Editing a nanobody against a Mortierellaceae SWIM-type domain-containing protein

The target was a SWIM-type domain-containing protein from Mortierellaceae.

Target sequence: MSQPHLPYTPRAVDALQALLNSVAEAGEFTDDYIMVLTTLCGQFGDLENTVVMGALRLLDMSDSVEKITAERSRRYLYKVRDIEMENMFYVCRPSQRYCSCGKFLQVLSSDAIVCEHVLAAQLTGALGALKESVVSDKDFLEHS

Starting nanobody, numbered sequentially like the target: EVQLVESGGGLVQAGGSLRLSCVASGITIKDNALAWYRQPPGNERDWVATIGPNVVLYADSVKGRFTVSRDNAKNTLYLQMNSLEPEDTATYYCWDEYNKIWGQGTLVTVSS

Predicted complex (target, then binder):
């Protein structure tokens, strides 16, 4: 017999950020972290673990995530490659809960979990494994 | 049957301490991720802490004051709460993601 449903979904942003901070402090993403991430994402809307598994596949790929920063304004975005198509990238802005893959339009019940591309960028950043580029502010607009 | 039973709640003065227990039956908690949540009166349920086999994560609001631990022999999850503040007043729940179950909760009231 299932438990009664509770009236509120727990807030995702604090839990995910705590996980990202812990990964950054450890400098590694172990099986324990995968278990905890899967649990958190399931509670916050990733019911079939689709987002988590996609992010893990991207983490297994070299150079899958690049952070591009505008030289003067210091605006930034992430480019995250498509798993299948080598020349296909998505533009991600985690602070704005945006990814050009379009999944953010499905509006999850969580304010922190958007798609596998945003999650991969957050995890790669926590691990210190980002490929980073600094471009002119003019060139930055062309990456947008 | 799978059950989680919280205990240890009560009335405590600000600055005081309490230890909550969550006893699991029907499952073995040794290799699972478990969590503590709390629901203040009239408010949404908030995440407090999550424990995996070798990793513990805390909400910023409780970090440094609360400690989660586990006794695998007793199949029990603990929450040690120190330096309690009135805003810690809530019903505290343990949660098992694998079986998707909550305990019944235990009430902690912190008086000013």
């Amino acid at each position: 017999m299932s438990q009664p449903h509770l009236p509120y979904t727990p807030r995702a942003v604090d839990a995910l950020q705590a996980l990202l901070n812990s990964v950054a402090e450890a400098g590694e993403f172990t099986d324990d972290y995968i278990m905890v991430l899967t649990t958190l994402c399931g509670q916050f809307g990733d019911l079939e673990n689709t987002v988590v598994m996609g992010a893990l596949r991207l983490l297994d790929m070299s150079d899958s995530v690049e952070k591009i920063t505008a030289e003067r304004s210091r605006r930034y975005l992430y480019k995250v490659r498509d798993i299948e198509m080598e020349n296909m990238f998505y533009v991600c802005r985690p602070s704005q809960r945006y990814c050009s893959c379009g999944k953010f339009l499905q509006v999850l019940s969580s304010d922190a979990i958007v798609c596998e591309h945003v999650l991969a960028a957050q995890l790669t950043g926590a691990l210190g494994a980002l490929k980073e580029s600094v471009v002119s502010d003019k060139d930055f607009l062309e990456h947008s | 049957e799978v059950q989680l039973v919280e205990s240890g709640g009560g009335l405590v003065q600000a600055g005081g301490s309490l230890r909550l227990s969550c006893v699991a039956s029907g499952i073995t908690i040794k290799d699972n991720a478990l969590a503590w949540y709390r629901q203040p009166p009239g408010n949404e349920r908030d995440w407090v802490a999550t424990i995996g086999p070798n990793v513990v994560l805390y909400a910023d609001s409780v970090k440094g004051r609360f400690t989660v631990s586990r006794d695998n022999a007793k199949n029990t999850l603990y929450l040690q709460m120190n330096s309690l503040e009135p805003e810690d007043t809530a019903t505290y729940y343990c949660w098992d993601e694998y079986n998707k179950i909550w305990g019944q909760g235990t009430l902690v009231t912190v008086s000013s």

All structures and changes in binding described here are computed predictions, not measurements.

The first variant combined P53R in the binder's CDR2 loop with W95T in CDR3. P53 had rested against the target's D32 and M35, and W95 against its Q43. The result was a large predicted gain, and this became the baseline. The binder shifted, R53 and V55 made backbone hydrogen bonds to target D32, and T95 had no steady contact. Replacing proline frees a backbone NH, and arginine suits an acidic neighbor, but removing the bulky tryptophan may also have let the binder settle.

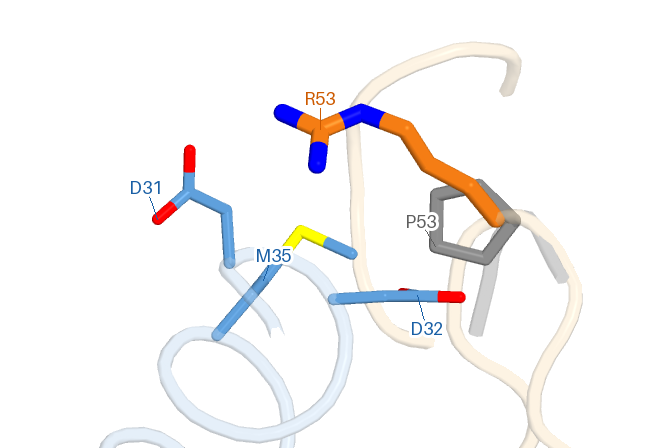
P53R near target D31, D32 and M35, with the old side chain gray, the new one orange and target residues blue. Dashes in these pictures mark polar contacts in a single prediction; the discussion ignores those that don't recur across predictions.

N54E and V55I followed in CDR2. Both old residues made backbone hydrogen bonds to target D32, and V55 also lay against D32 and Y33. The variant was expected to be a stronger binder, so both edits were carried forward. The hydrogen bonds persisted, while I55 and the binder's A33 gained contact with target V36. Better hydrophobic packing is a plausible reason; the contacts showed no advantage for glutamate.

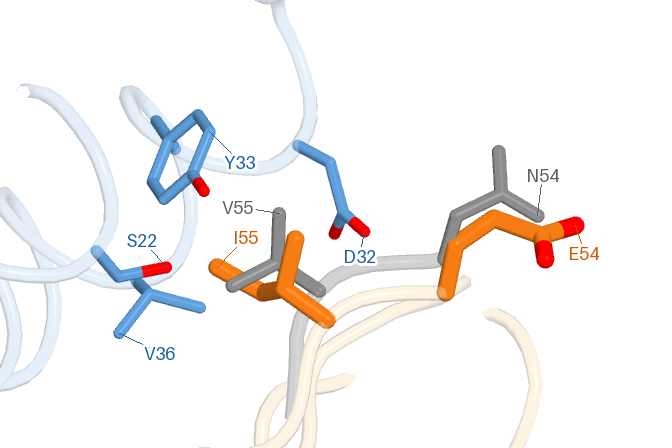
V55I and N54E beside target S22, D32, Y33 and V36.

Next came A33R in CDR1, with R53H. The binder's A33 sat against target V36 and T39, while R53 touched D32 and M35 and hydrogen-bonded to D32 through the backbone. By the model, this variant was far less likely to bind. It had no reliable placement on the target. A long, charged arginine may not fit where alanine met the helix, though histidine could share the blame.

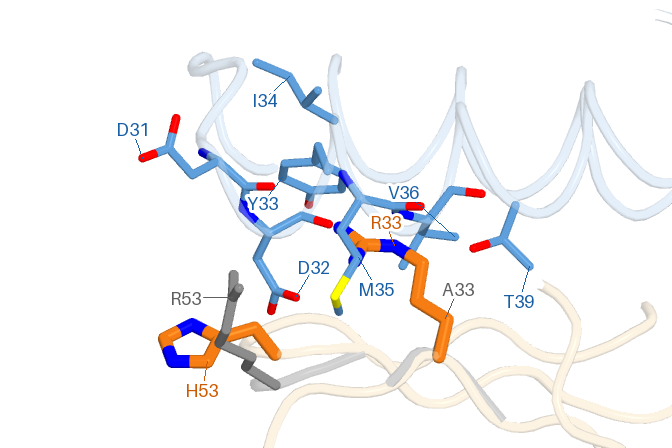
A33R and R53H laid onto the baseline's pose, near target D32, M35, V36 and T39.

R53F and L57F put aromatic rings in CDR2, replacing the arginine beside target D32 and M35 and a leucine that met target A18 and L19. The predicted effect was strongly negative. F53 kept arginine's contacts, while F57 left A18 and touched L19, S22, Y33 and V36. Reaching more residues was evidently not enough, perhaps because an uncharged ring is a poor partner for D32.

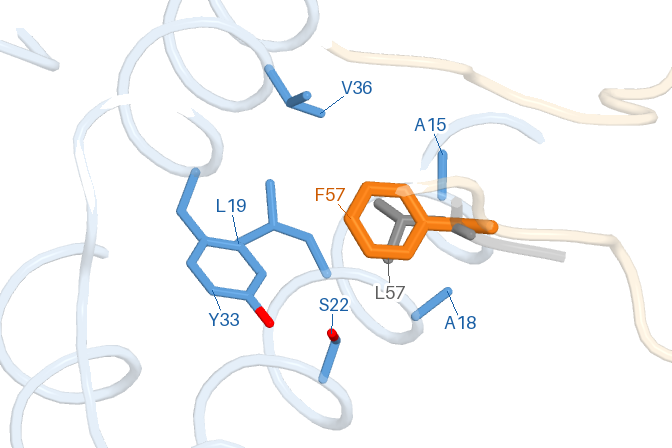
L57F among target A18, L19, S22, Y33 and V36.

Another CDR2 variant paired T50L with E54N. T50 only grazed target V36, and E54 had its backbone hydrogen bond to D32. The pair was expected to hurt. N54 kept that bond and L50 reached target V36 and L40, but the binder's A33 lost V36 and its E97 lost contact with Q43. The larger leucine may have nudged neighboring residues away from the helix.

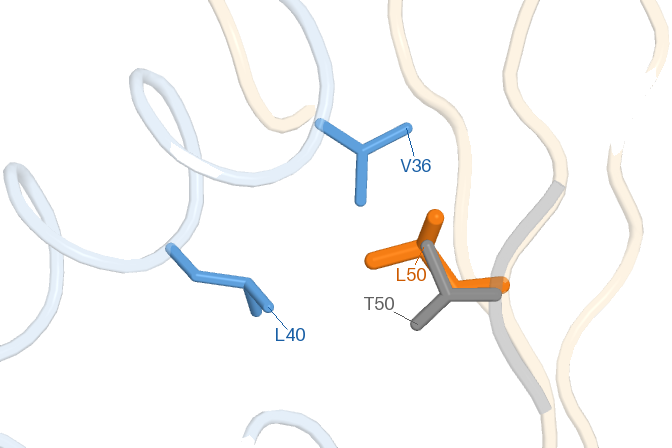
T50L beside target V36 and L40.

L57F was then tried with R53L, again replacing the residues that met target A18 and L19, and D32 and M35, respectively. This gave a predicted loss. L53 retained arginine's contacts, and F57 kept A18 and L19 while adding V36. The loss was smaller than with R53F, so alongside F57, leucine was the better tolerated at 53. The cost of L57F alone remained unknown.

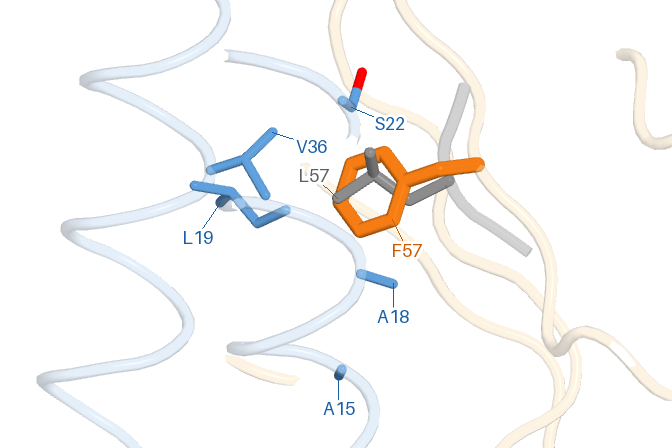
L57F near target A15, A18, L19 and V36.

N32D in CDR1 came with I55V. The binder's N32 just brushed target M35, whereas I55 lay against target D32, Y33 and V36. Predicted binding was essentially unchanged, and the baseline stayed. The new aspartate remained peripheral, and valine kept all of isoleucine's partners, suggesting that either branched side chain could serve at 55.

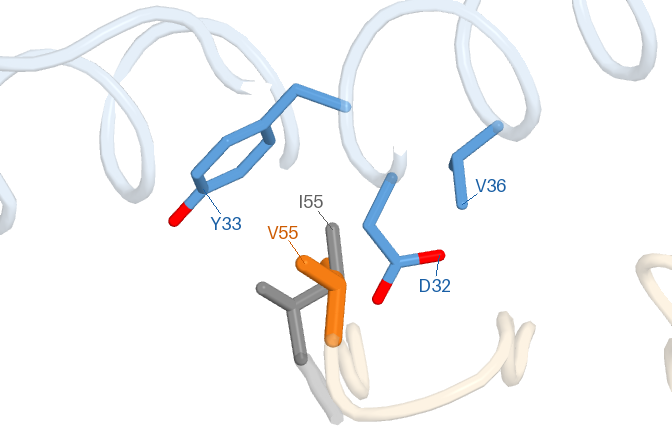
I55V against target D32, Y33 and V36.

R53S was combined with E97Q in CDR3. R53 leaned on target D32 and M35, and E97 touched and hydrogen-bonded to target Q43. The model made this variant less likely to bind. The binder shifted, S53 kept only the backbone bond to D32, and Q97 moved to T39 as the binder's N99 met Q43. Losing the hydrogen bond to Q43 may have mattered, as may the reduced packing at 53.

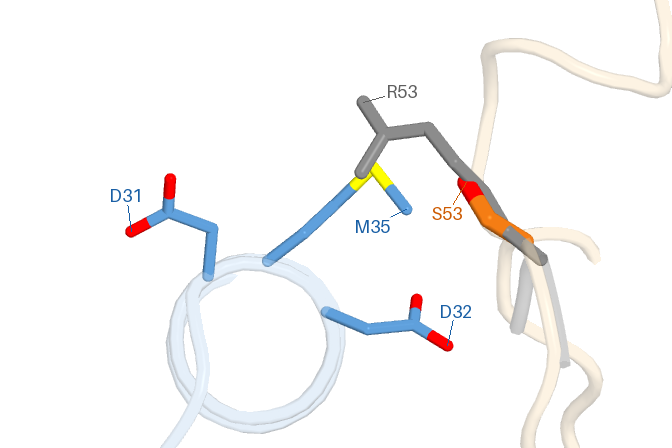
R53S near target D31, D32 and M35.

The same positions received R53N and E97D, replacing the arginine at target D32 and M35 and the glutamate bonded to Q43. The predicted effect was neutral, and neither edit was kept. N53, like serine, held only the backbone bond. This time, however, D97 hydrogen-bonded to target T39 and the binder's N99 to Q43. These bonds may have compensated, and arginine was apparently not indispensable.

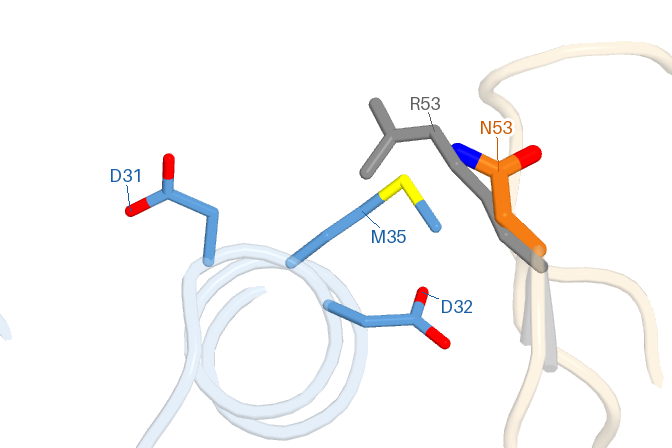
R53N beside target D31, D32 and M35.

G52N and I55P were tested together in CDR2. G52 lightly touched target D32, M35 and V36, while I55 combined contacts to D32, Y33 and V36 with a backbone bond to D32. A large predicted loss followed. The model could not place the binder with confidence. Proline lacks a backbone NH and restricts the loop, so it could have disrupted the bonding to D32, although replacing glycine might also have altered the turn.

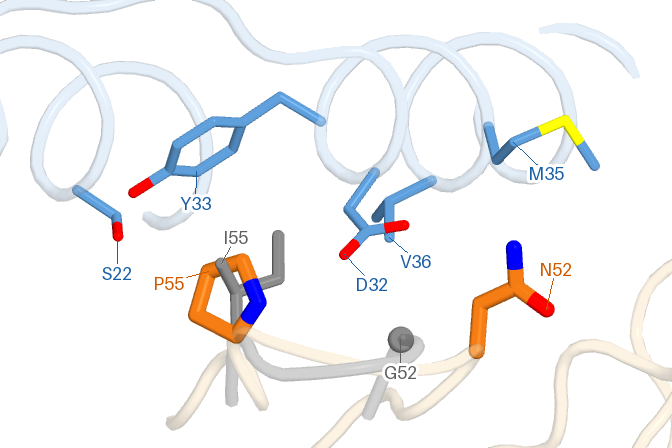
I55P and G52N near target D32, Y33, M35 and V36.

I55V was next paired with E97M, changing the isoleucine against target D32, Y33 and V36 and the glutamate bonded to Q43. The variant was about as likely to bind as the baseline, by the model, and was set aside. V55 again preserved the contacts. M97 lay on target T39 and L40, so nonpolar packing may have offset the lost hydrogen bond.

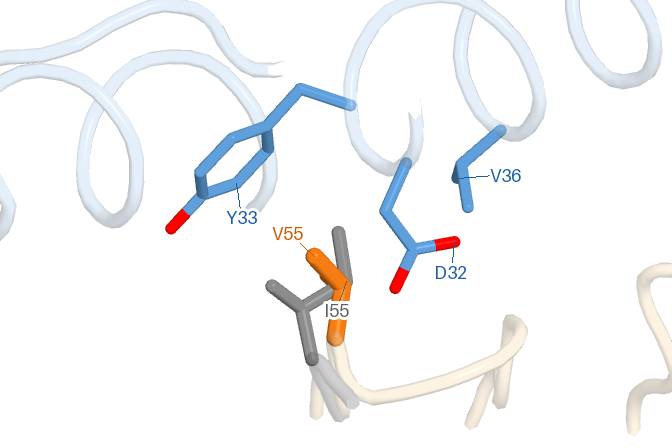
I55V alongside target D32, Y33 and V36.

A33G and G52K removed the methyl group facing target V36 and T39 and added a long side chain where glycine skimmed D32, M35 and V36. This was expected to be a much weaker binder. No dependable binding arrangement emerged. Lost packing at 33 or poor accommodation of lysine at 52 could have been responsible.

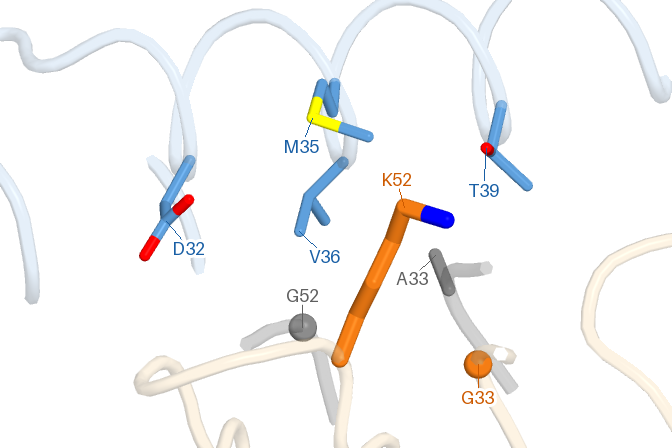
G52K and A33G near target D32, M35, V36 and T39.

G52H was tried with E54N, replacing the glycine close to target D32, M35 and V36 and the glutamate whose backbone bonded to D32. There was no appreciable predicted change, so the baseline stood. H52 fitted against those target residues, but positions 53 and 54 lost their backbone bonds to D32. New packing may have balanced that loss. Position 52 could therefore accept a side chain, at least in this pairing.

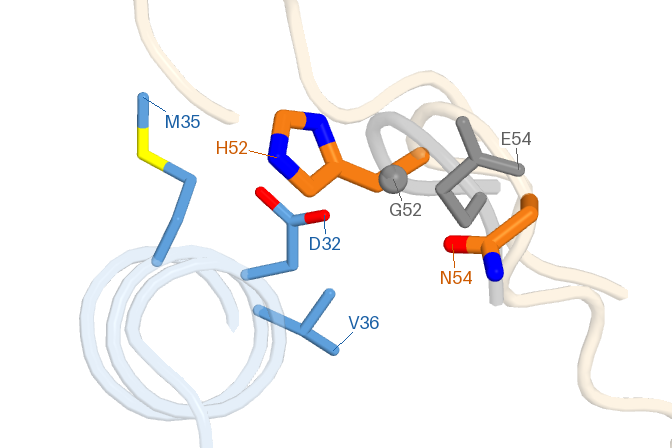
G52H and E54N by target D32, M35 and V36.

D31Q in CDR1 accompanied G52I. The binder's D31 scarcely touched target M35, and G52 lay lightly against D32, M35 and V36. The edits were expected to hurt badly. The binder's position became uncertain, leaving no contacts to interpret. Isoleucine branches close to the backbone and may suit this turn less well than a flat histidine ring, but D31Q could also have contributed.

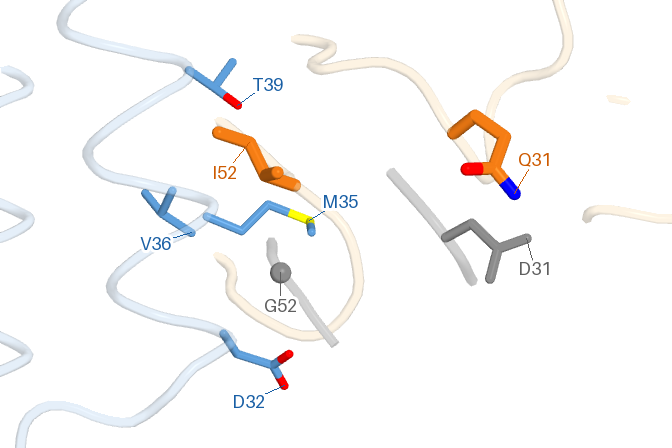
G52I and D31Q near target D32, M35, V36 and T39.

A33P was paired with E97M. The binder's A33 rested on target V36 and T39, and E97 hydrogen-bonded to Q43. The predicted effect was positive, and this became the baseline. P33 added target M35 to alanine's contacts, while M97 lay along T39, L40 and Q43. In the framework, Y37, E44 and R45 gained contacts with target F44, R11 and P10, respectively. Since E97M had been neutral alongside I55V, proline's compact nonpolar ring probably helped, though it was never tested alone.

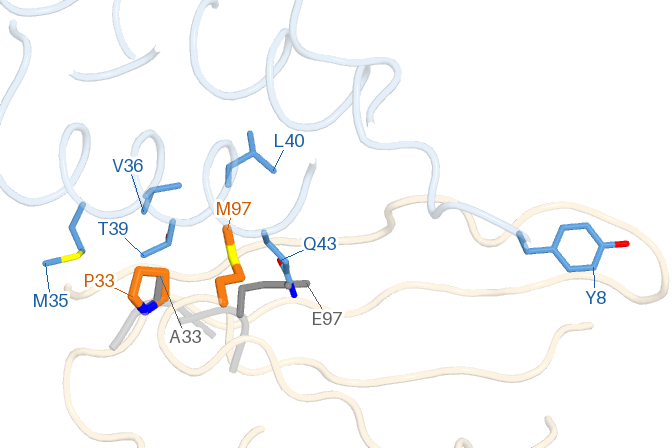
E97M and A33P against target M35, V36, T39, L40 and Q43.

That variant was the best overall, a large predicted gain over the start, with a confidently modelled interface. It carried A33P, P53R, N54E, V55I, W95T and E97M.

Final sequence: EVQLVESGGGLVQAGGSLRLSCVASGITIKDNPLAWYRQPPGNERDWVATIGREIVLYADSVKGRFTVSRDNAKNTLYLQMNSLEPEDTATYYCTDMYNKIWGQGTLVTVSS

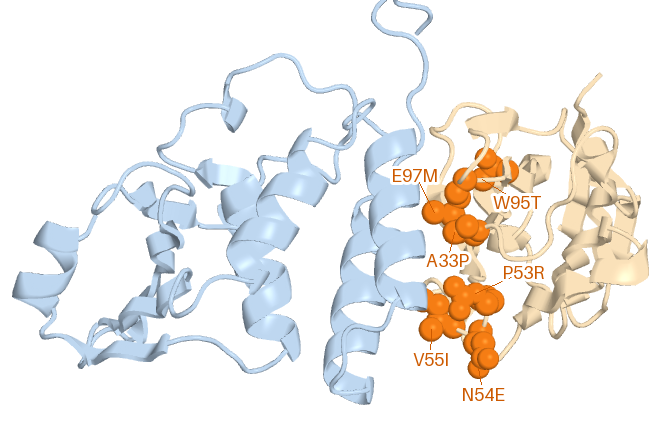
The final complex, with the target pale blue, the binder pale orange and side chains changed from the start as orange spheres.

The predictions favor a binder that covers the target helix from D32 to Q43. At one end, binder positions 53 to 55 make backbone hydrogen bonds to target D32. Arginine is favored at 53, although asparagine was tolerated alongside E97D, and isoleucine or valine suits 55. Along the helix, the model favors compact proline at 33 against target M35, V36 and T39, together with methionine at 97 against T39, L40 and Q43. Threonine at 95 hydrogen-bonds to Q43 in the final model, and leucine at 57 covers A18 and L19 on a neighboring helix.

The unedited framework supplies the other side of the predicted interface. Binder E44 and D46 form salt bridges with target R11, while R45 and W47 bond to its backbone. W47 also covers target D14, A15 and A18, and the aromatic Y37 and W102 meet P10 and F44. These are sensible residues to preserve, though no alternatives were tested.

The predictions argue against arginine or glycine at binder position 33, leucine at 50, phenylalanine at 53 or 57, and proline at 55. They also disfavor histidine, leucine or serine at 53. Glycine is the safest choice at 52, where only histidine was tolerated among the replacements tried. Because every edit came with a partner, these cautions apply most firmly to the combinations tested.